# Fitting a helical minibinder to RusA

This site on the endodeoxyribonuclease RusA from Bifidobacterium mixes flexible, positively charged arginines with small nonpolar surfaces and exposed backbone. A binder has to displace water from all of these and offer suitable partners in return.

Target sequence: MSTTGSLVLACHIDGTPATKGSYKPVRNRRTGKTLLVGMNRHEHEWRNRVARAVRSQWFVQHPTRPMPRLDAPLAVRAVFLLPRPKSVSPTARPWPTVSPDVDKLARCLLDALTDSGLIKDDSRVIHLDARKHYADPPRGQVGADITIQTLDKEES

Starting binder, 74 residues: MEELEEIMEILQDIHERLERARRELIELQGLLEARGASPEIRFAAARGHDRVLDALDEVVKAMSEVAEMIEEAQ

Predicted starting complex, target first:
């Protein structure tokens, strides 16, 4: 069944996509606070990039209208474009059948959309289409291509 | 070195404060929208939100650099 709705926004987000994942906590013995090491800083950077890209794209599309906080049923489509390591042959491995997991990439993206202020809550997303690819030319730049659509609230 | 760990602790505190400010600015923008505030006021709040995102980006970059220094000193 096709999803019918109004396109809110489509954009590309530059940067290596991140997952919401484990990090290696290093506790400061004097204060008891956890230091950020490794994977946690990448997640923070990516989430900020997503929020900035979404807000910037809204302004490009609607320069006279403040970005809304959507409280409607939503469809989100995401294509994550991952960097191919130099040691990985496109012929031997055309698909990224390794970490990061696509569901964890999507989880982080939805959190970032909430961080951007665009969506009220990720529970409004009733349709999620997420896939991952290597960002080999000509497919595009490392990052994510996303679309966000509002859907009909009621069925007839 | 302990100096790097203290710097990271301060950066983490700053990061937490900025994250709180981001959340409060999101709530403010929602409130302004719900009350029909003028576009001028709503855009001002949005610009404040953007500046907090700018600050978060820089603080996260600084945290990344300090984390690398800590790892290299280990």
């Amino acid at each position: 069944m096709s999803t019918t709705g109004s396109l809110v926004l489509a954009c590309h987000i530059d940067g290596t996509p991140a997952t919401k994942g484990s990090y290696k906590p290093v506790r400061n013995r004097r204060t008891g606070k956890t230091l950020l090491v490794g994977m946690n800083r990448h997640e923070h950077e990516w989430r900020n990039r997503v929020a900035r890209a979404v807000r910037s794209q809204w302004f490009v599309q609607h320069p006279t209208r403040p970005m809304p906080r959507l409280d409607a049923p939503l469809a989100v489509r995401a294509v994550f474009l991952l960097p191919r390591p130099k040691s990985v042959s496109p012929t031997a491995r055309p698909w990224p059948t390794v970490s990061p997991d696509v569901d964890k990439l999507a989880r982080c993206l939805l959190d970032a959309l909430t961080d951007s202020g665009l969506i009220k809550d990720d529970s409004r997303v009733i349709h999620l289409d997420a896939r991952k690819h290597y960002a080999d030319p000509p497919r595009g730049q490392v990052g994510a291509d996303i679309t966000i659509q509002t859907l009909d609230k009621e069925e007839s | 070195m302990e100096e790097l760990e203290e710097i990271m602790e301060i950066l983490q505190d700053i990061h937490e404060r900025l994250e709180r400010a981001r959340r409060e600015l999101i709530e403010l923008q929602g409130l302004l929208e719900a009350r029909g505030a003028s576009p001028e006021i709503r855009f001002a709040a949005a610009r404040g939100h953007d500046r907090v995102l700018d600050a978060l980006d820089e603080v996260v970059k600084a945290m990344s650099e300090v984390a690398e220094m800590i790892e290299e000193a280990q």

All structures and binding effects described here come from computation, and none from experiment. Each variant is compared with the parent, the best design so far. Target residues are marked as such, and all others belong to the binder.

## p.Glu5Ile + p.Pro39Asp

Predicted affinity increases with p.Glu5Ile + p.Pro39Asp, and both changes are kept. In helix 1, Glu5 touches only target Leu35, whereas the branched, nonpolar Ile5 also reaches target Val26 and Asn28. In helix 2, Asp39 meets target Pro66, where Pro39 has no lasting contact. Gln12 also gains a hydrogen bond to the backbone of target Leu36. Either change could be responsible.

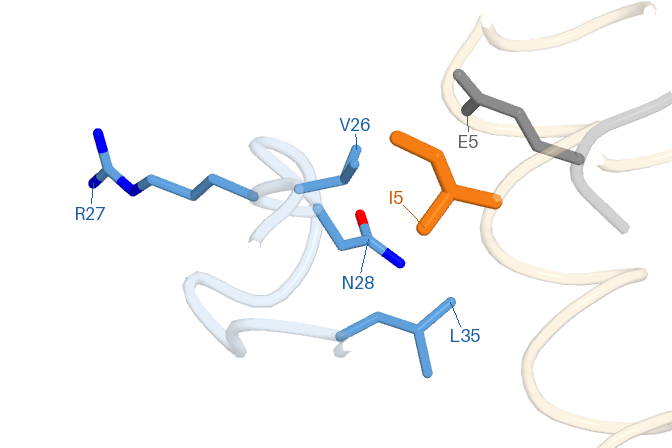
The p.Glu5Ile change (old side chain gray, new orange) beside target Val26, Asn28 and Leu35 (blue). Throughout, dashed lines are the polar contacts of just the one model drawn; the text goes by what most predictions agree on, which may be fewer bonds.

## p.Glu33Gln + p.Val60Leu

The p.Glu33Gln + p.Val60Leu variant is superior by the score and becomes the parent. Gln33 in helix 1 keeps the hydrogen bond to the backbone of target Arg69 and adds packing against that residue. In helix 2, Val60 touches target His44, while the longer leucine spans target His44 and Glu45. Closer packing at either site may contribute.

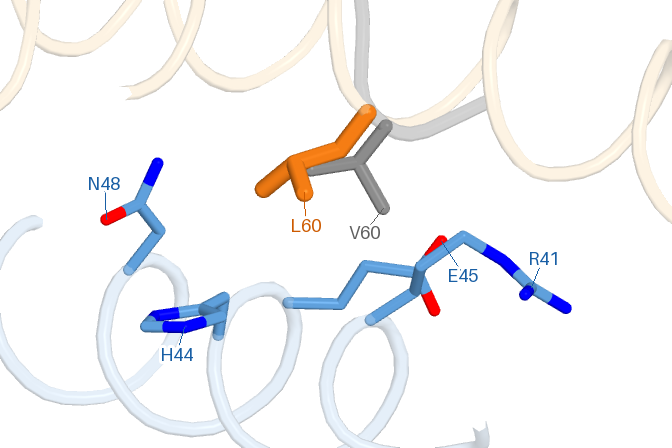
The p.Val60Leu change near target His44 and Glu45.

## p.Asp50Ser + p.Leu53Phe

Together, p.Asp50Ser + p.Leu53Phe are predicted to impair binding severely, so the parent stays. In mid-helix 2, Ser50 reduces a salt bridge with target Arg55 to a hydrogen bond. Phe53 trades leucine's packing against target Arg52 for target Asn48, Ala51 and Arg55. The broader contact apparently cannot make up for the lost charge pair.

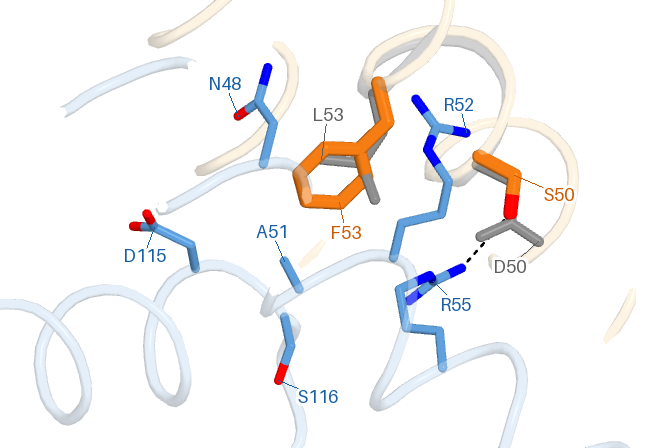
The p.Asp50Ser + p.Leu53Phe changes with target Asn48, Ala51, Arg52 and Arg55.

## p.Leu53Ser + p.Ala67Asn

Predicted affinity decreases sharply with p.Leu53Ser + p.Ala67Asn, and the pair is dropped. In the parent, Leu53 rests against target Arg52 and Ala67 against target Arg41. Polar replacements may suit the arginines' hydrocarbon stems poorly, but the variant cannot be placed reliably on the target.

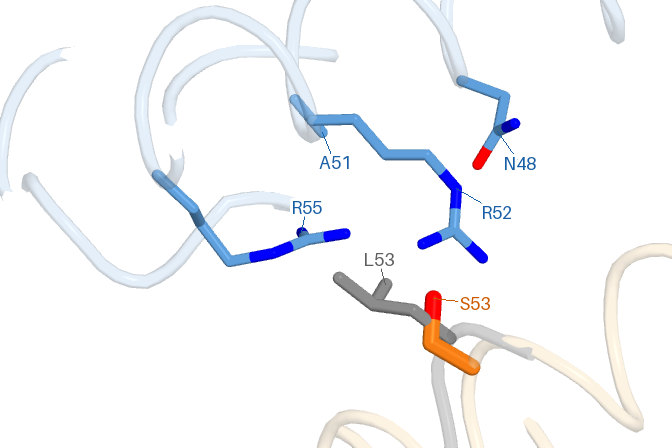
The p.Leu53Ser change near target Ala51, Arg52 and Arg55.

## p.Leu56Ile + p.Asp57Glu

The p.Leu56Ile + p.Asp57Glu pair is predicted to be harmless, with no clear gain, and is not kept. Ile56 packs against target Asn48, which leucine only grazes. Glu57 preserves the salt bridge to target Arg52 but loses aspartate's hydrogen bond to target Asn48. Gains and losses may cancel.

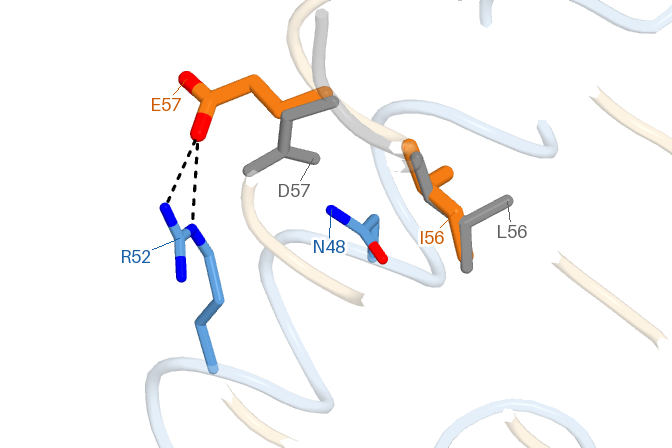
The p.Leu56Ile + p.Asp57Glu changes beside target Asn48 and Arg52.

## p.Phe43Tyr

The p.Phe43Tyr variant is inferior by the score and is set aside. Phe43, early in helix 2, lies across the target loop of Thr64, Arg65 and Pro66. Tyrosine adds hydrogen bonds to the loop's backbone but stops packing against target Thr64. Those bonds may not repay the cost of stripping water from the hydroxyl.

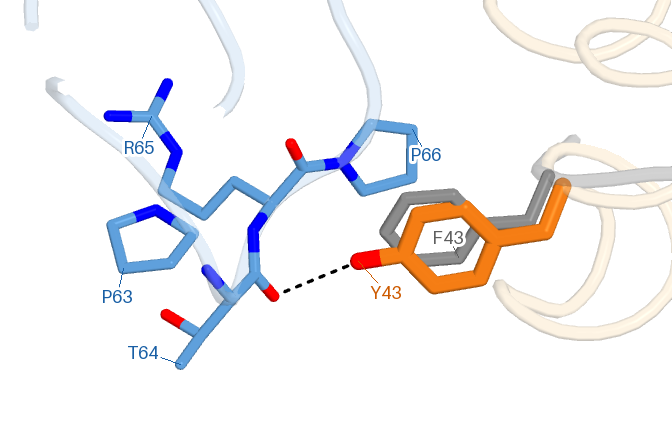
The p.Phe43Tyr change at target Thr64, Arg65 and Pro66.

## p.Ile5Glu + p.Phe43Ser

Combining p.Ile5Glu + p.Phe43Ser is predicted to be very harmful, and neither is kept. The pair removes nonpolar side chains from two distant patches, around target Leu35 and target Pro66. No dependable binding geometry emerges. Since Glu5 is present in the starting design, loss of the Phe43 ring is the stronger suspect, though it is not isolated.

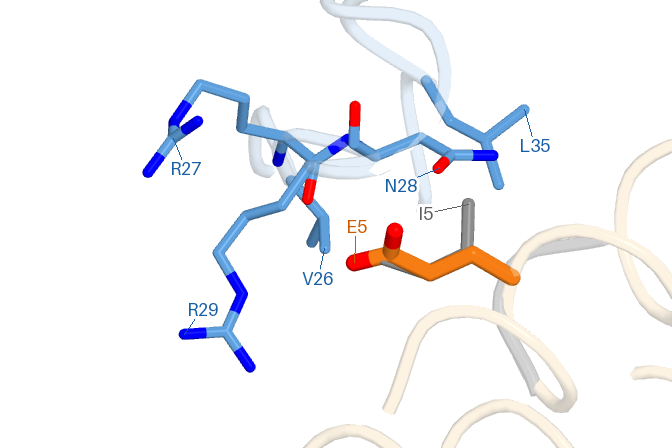
The p.Ile5Glu change near target Val26, Asn28 and Leu35, with the variant overlaid on the parent's pose.

## p.Ile26Lys

On its own, p.Ile26Lys greatly decreases predicted affinity and is discarded. Ile26 in helix 1 fits against target Asp115 and Gly117. The variant's placement is uncertain, but lysine would plausibly bury a charge in a snug site close to target Arg69.

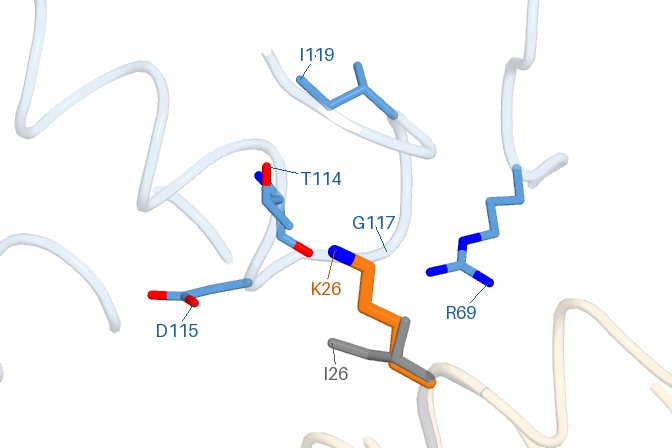
The p.Ile26Lys change near target Arg69, Asp115 and Gly117, with the variant overlaid on the parent's pose.

## p.Glu2Asp

Predicted affinity is essentially unchanged by p.Glu2Asp, so Glu2 remains. Glutamate lies along target Asn28 to Arg30 and pairs with target Arg29, while the shorter aspartate holds no stable contact. These exposed interactions at the helix tip appear to matter little.

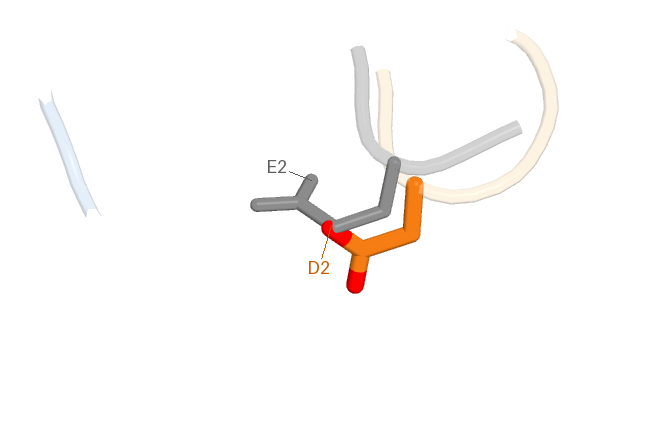
The p.Glu2Asp change, with the parent overlaid on the new pose and no target residue near enough to draw.

## p.Ser64Leu

The p.Ser64Leu change is predicted to impair binding and is dropped. Late in helix 2, serine's hydrogen bond to target Glu45 gives way to leucine packing against target Arg41. A small hydroxyl group seems better suited to this charged spot.

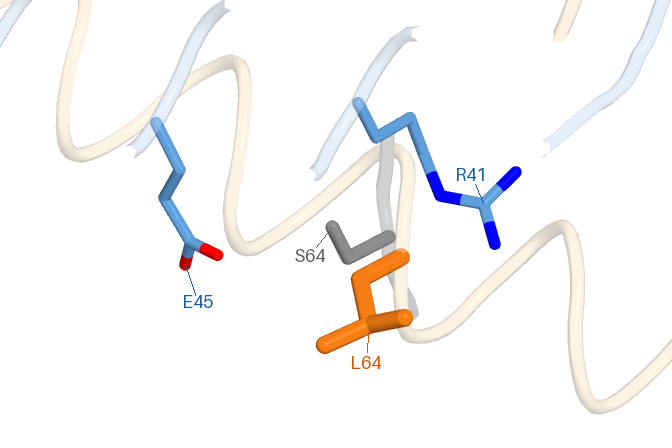
The p.Ser64Leu change beside target Arg41 and Glu45.

## p.Gln29Met

By the score, p.Gln29Met is far inferior, and the parent stands. Both side chains only brush target Arg55 from helix 1. Among other shifts, the Ala46 backbone loses its hydrogen bond to that arginine, but the contacts do not clearly explain so large a drop.

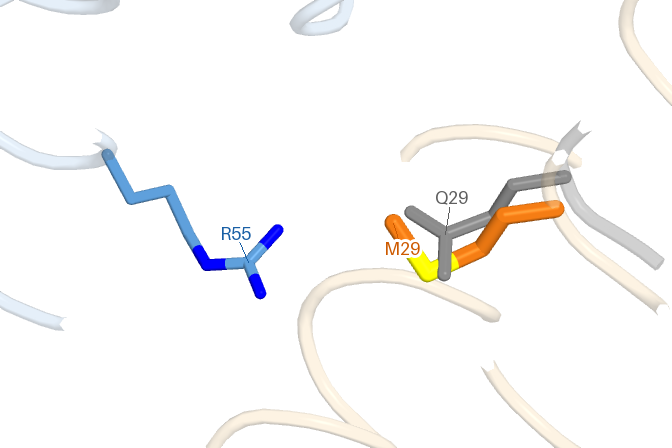
The p.Gln29Met change near target Arg55.

## p.Phe43Tyr + p.Gln74Lys

With p.Phe43Tyr + p.Gln74Lys, predicted affinity decreases and the parent is retained. Tyr43 again loses packing against target Thr64, this time without new hydrogen bonds. The terminal Lys74 gives up glutamine's marginal contact with target Val26. The earlier single change suggests that tyrosine is enough to explain the result.

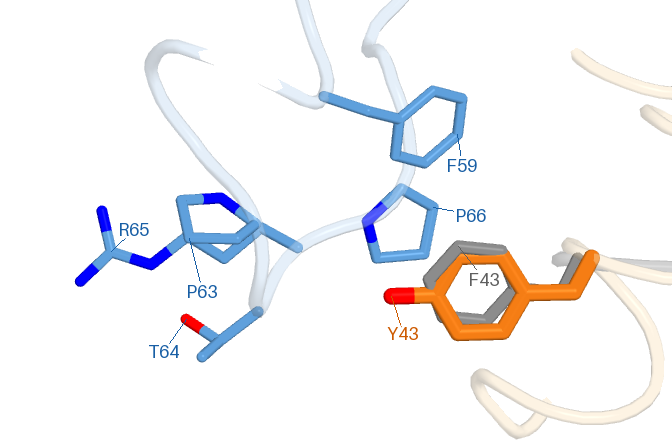
The p.Phe43Tyr change with target Phe59 and Pro63 to Pro66.

## p.Ala34Asp

The p.Ala34Asp change is predicted to be helpful and is carried forward. Neither residue, late in helix 1, makes a persistent target contact. Elsewhere, Glu19 gains a hydrogen bond to target His44, and His49 gains one to the backbone of target Asp115. The effect is presumably indirect, perhaps through long-range attraction to the basic surface.

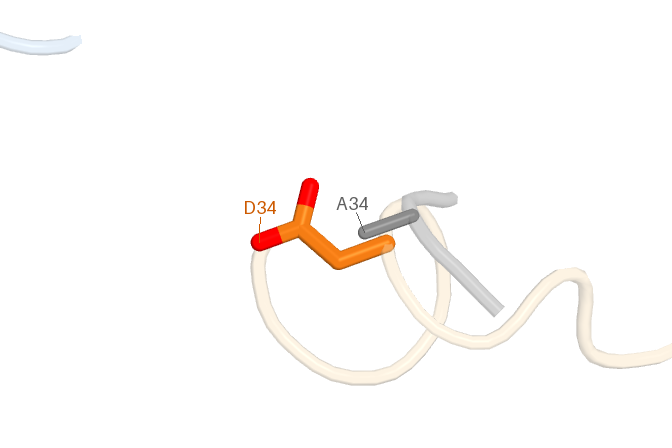
The p.Ala34Asp change, with no target residue near enough to draw.

## p.Leu60Val

The reversion p.Leu60Val is predicted to be harmful, so leucine stays. Valine still touches target His44 but no longer reaches target Glu45. This isolates position 60 and supports a role for leucine's reach in the earlier paired gain.

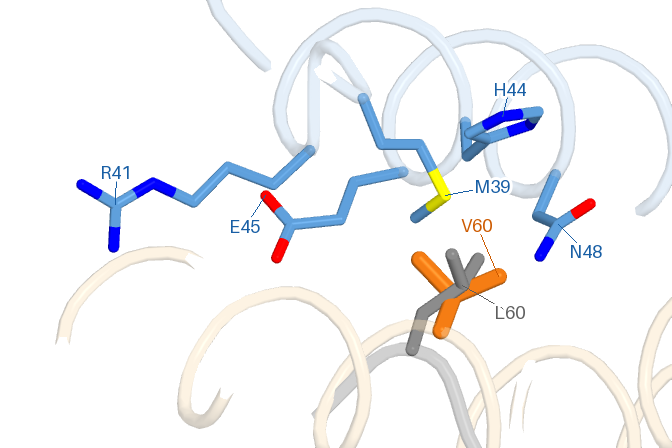
The p.Leu60Val change beside target His44 and Glu45.

## p.Gly30Lys + p.Gln33Arg

A large decrease in predicted affinity follows p.Gly30Lys + p.Gln33Arg, and both are discarded. Gly30 lies just within reach of target Arg69, whereas Lys30 meets target Gln141 as the binder shifts. Arg33 loses glutamine's hydrogen bond to the backbone of target Arg69, and His15 and Glu19 leave target His44. Added bulk and positive charge may both displace helix 1.

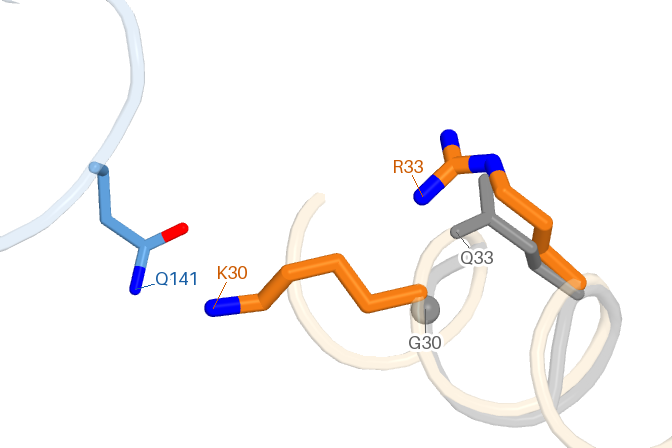
The p.Gly30Lys + p.Gln33Arg changes and target Gln141, with the parent overlaid on the new pose.

## p.Phe43Met + p.Asp50Ser

The p.Phe43Met + p.Asp50Ser variant is inferior by the score and is not adopted. Flexible Met43 keeps the ring's loop contacts and adds target Phe59. Ser50 again forfeits the salt bridge to target Arg55, the likelier source of the loss.

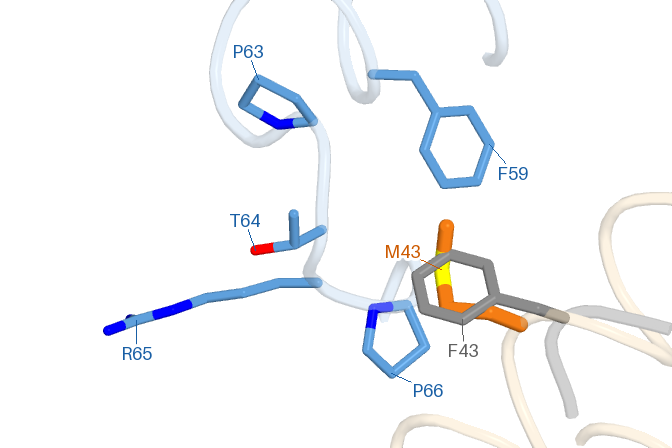
The p.Phe43Met change with target Phe59, Thr64, Arg65 and Pro66.

## p.Asp50Ser + p.Ser64Asp

Pairing p.Asp50Ser + p.Ser64Asp is predicted to impair binding greatly, leaving the parent in place. Ser50 offers target Arg55 only a hydrogen bond. Where Ser64 bonds to both target Arg41 and Glu45, Asp64 forms a salt bridge with the first but brings a like charge close to the second.

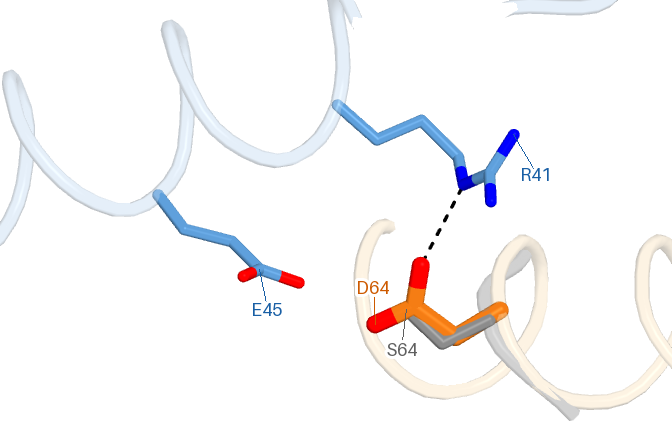
The p.Ser64Asp change beside target Arg41 and Glu45.

## p.Asp50Ser

Alone, p.Asp50Ser is far inferior by the score, and Asp50 is retained. The salt bridge to target Arg55 becomes a hydrogen bond, and Glu19 loses its bond to target His44. This change could therefore account for the losses in every pair containing it. The milder decline alongside Met43 hints that methionine partly compensates.

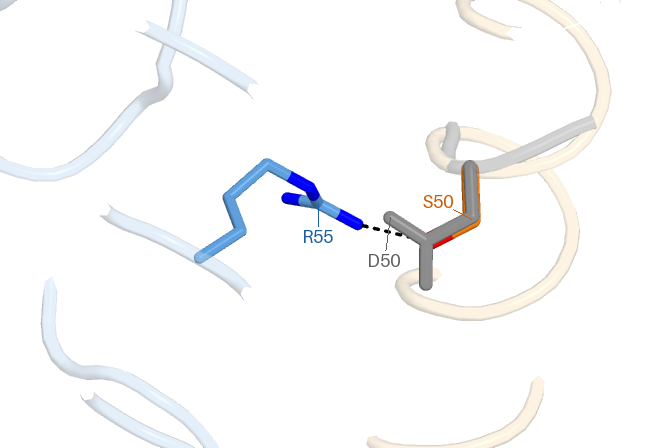
The p.Asp50Ser change facing target Arg55.

## p.Glu5Ile + p.Glu33Gln + p.Ala34Asp + p.Pro39Asp + p.Val60Leu

The best design carries these five changes. Its predicted affinity is far above that of the start, and its interface is modelled with confidence.

Final sequence: MEELIEIMEILQDIHERLERARRELIELQGLLQDRGASDEIRFAAARGHDRVLDALDEVLKAMSEVAEMIEEAQ

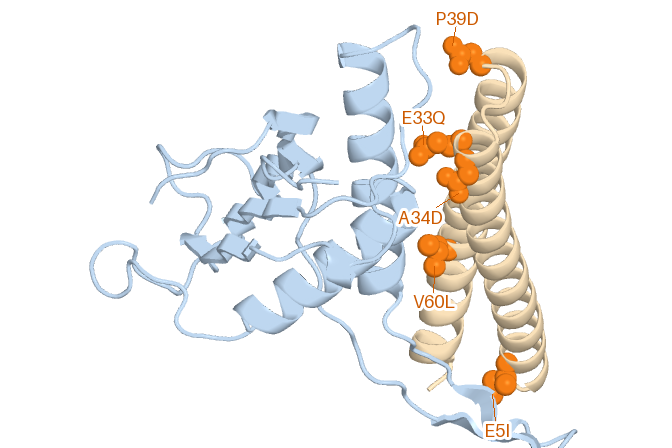
The final complex, with the target pale blue, the binder pale orange and the side chains changed from the start as orange spheres.

The predictions favor acidic side chains facing the target's central arginines, above all Asp50 against target Arg55. Asp54 and Asp57 pair with target Arg52, and glutamate appears tolerated at position 57. Asp34 is favored even without direct contact.

Around these charges, they favor nonpolar packing: Ile26 against target Asp115 and Gly117, Phe43 on the target's Thr64 to Pro66 loop, and Leu60 across target His44 and Glu45. Ile5 and Leu53 probably belong here too, though their evidence comes from paired changes. Gln29 is preferred over methionine, and position 64 does best with a small, neutral hydrogen-bonding serine.

They argue against removing the charge at position 50, adding a hydroxyl at 43, placing leucine at 64, or introducing basic side chains at 26 or at 30 and 33 together.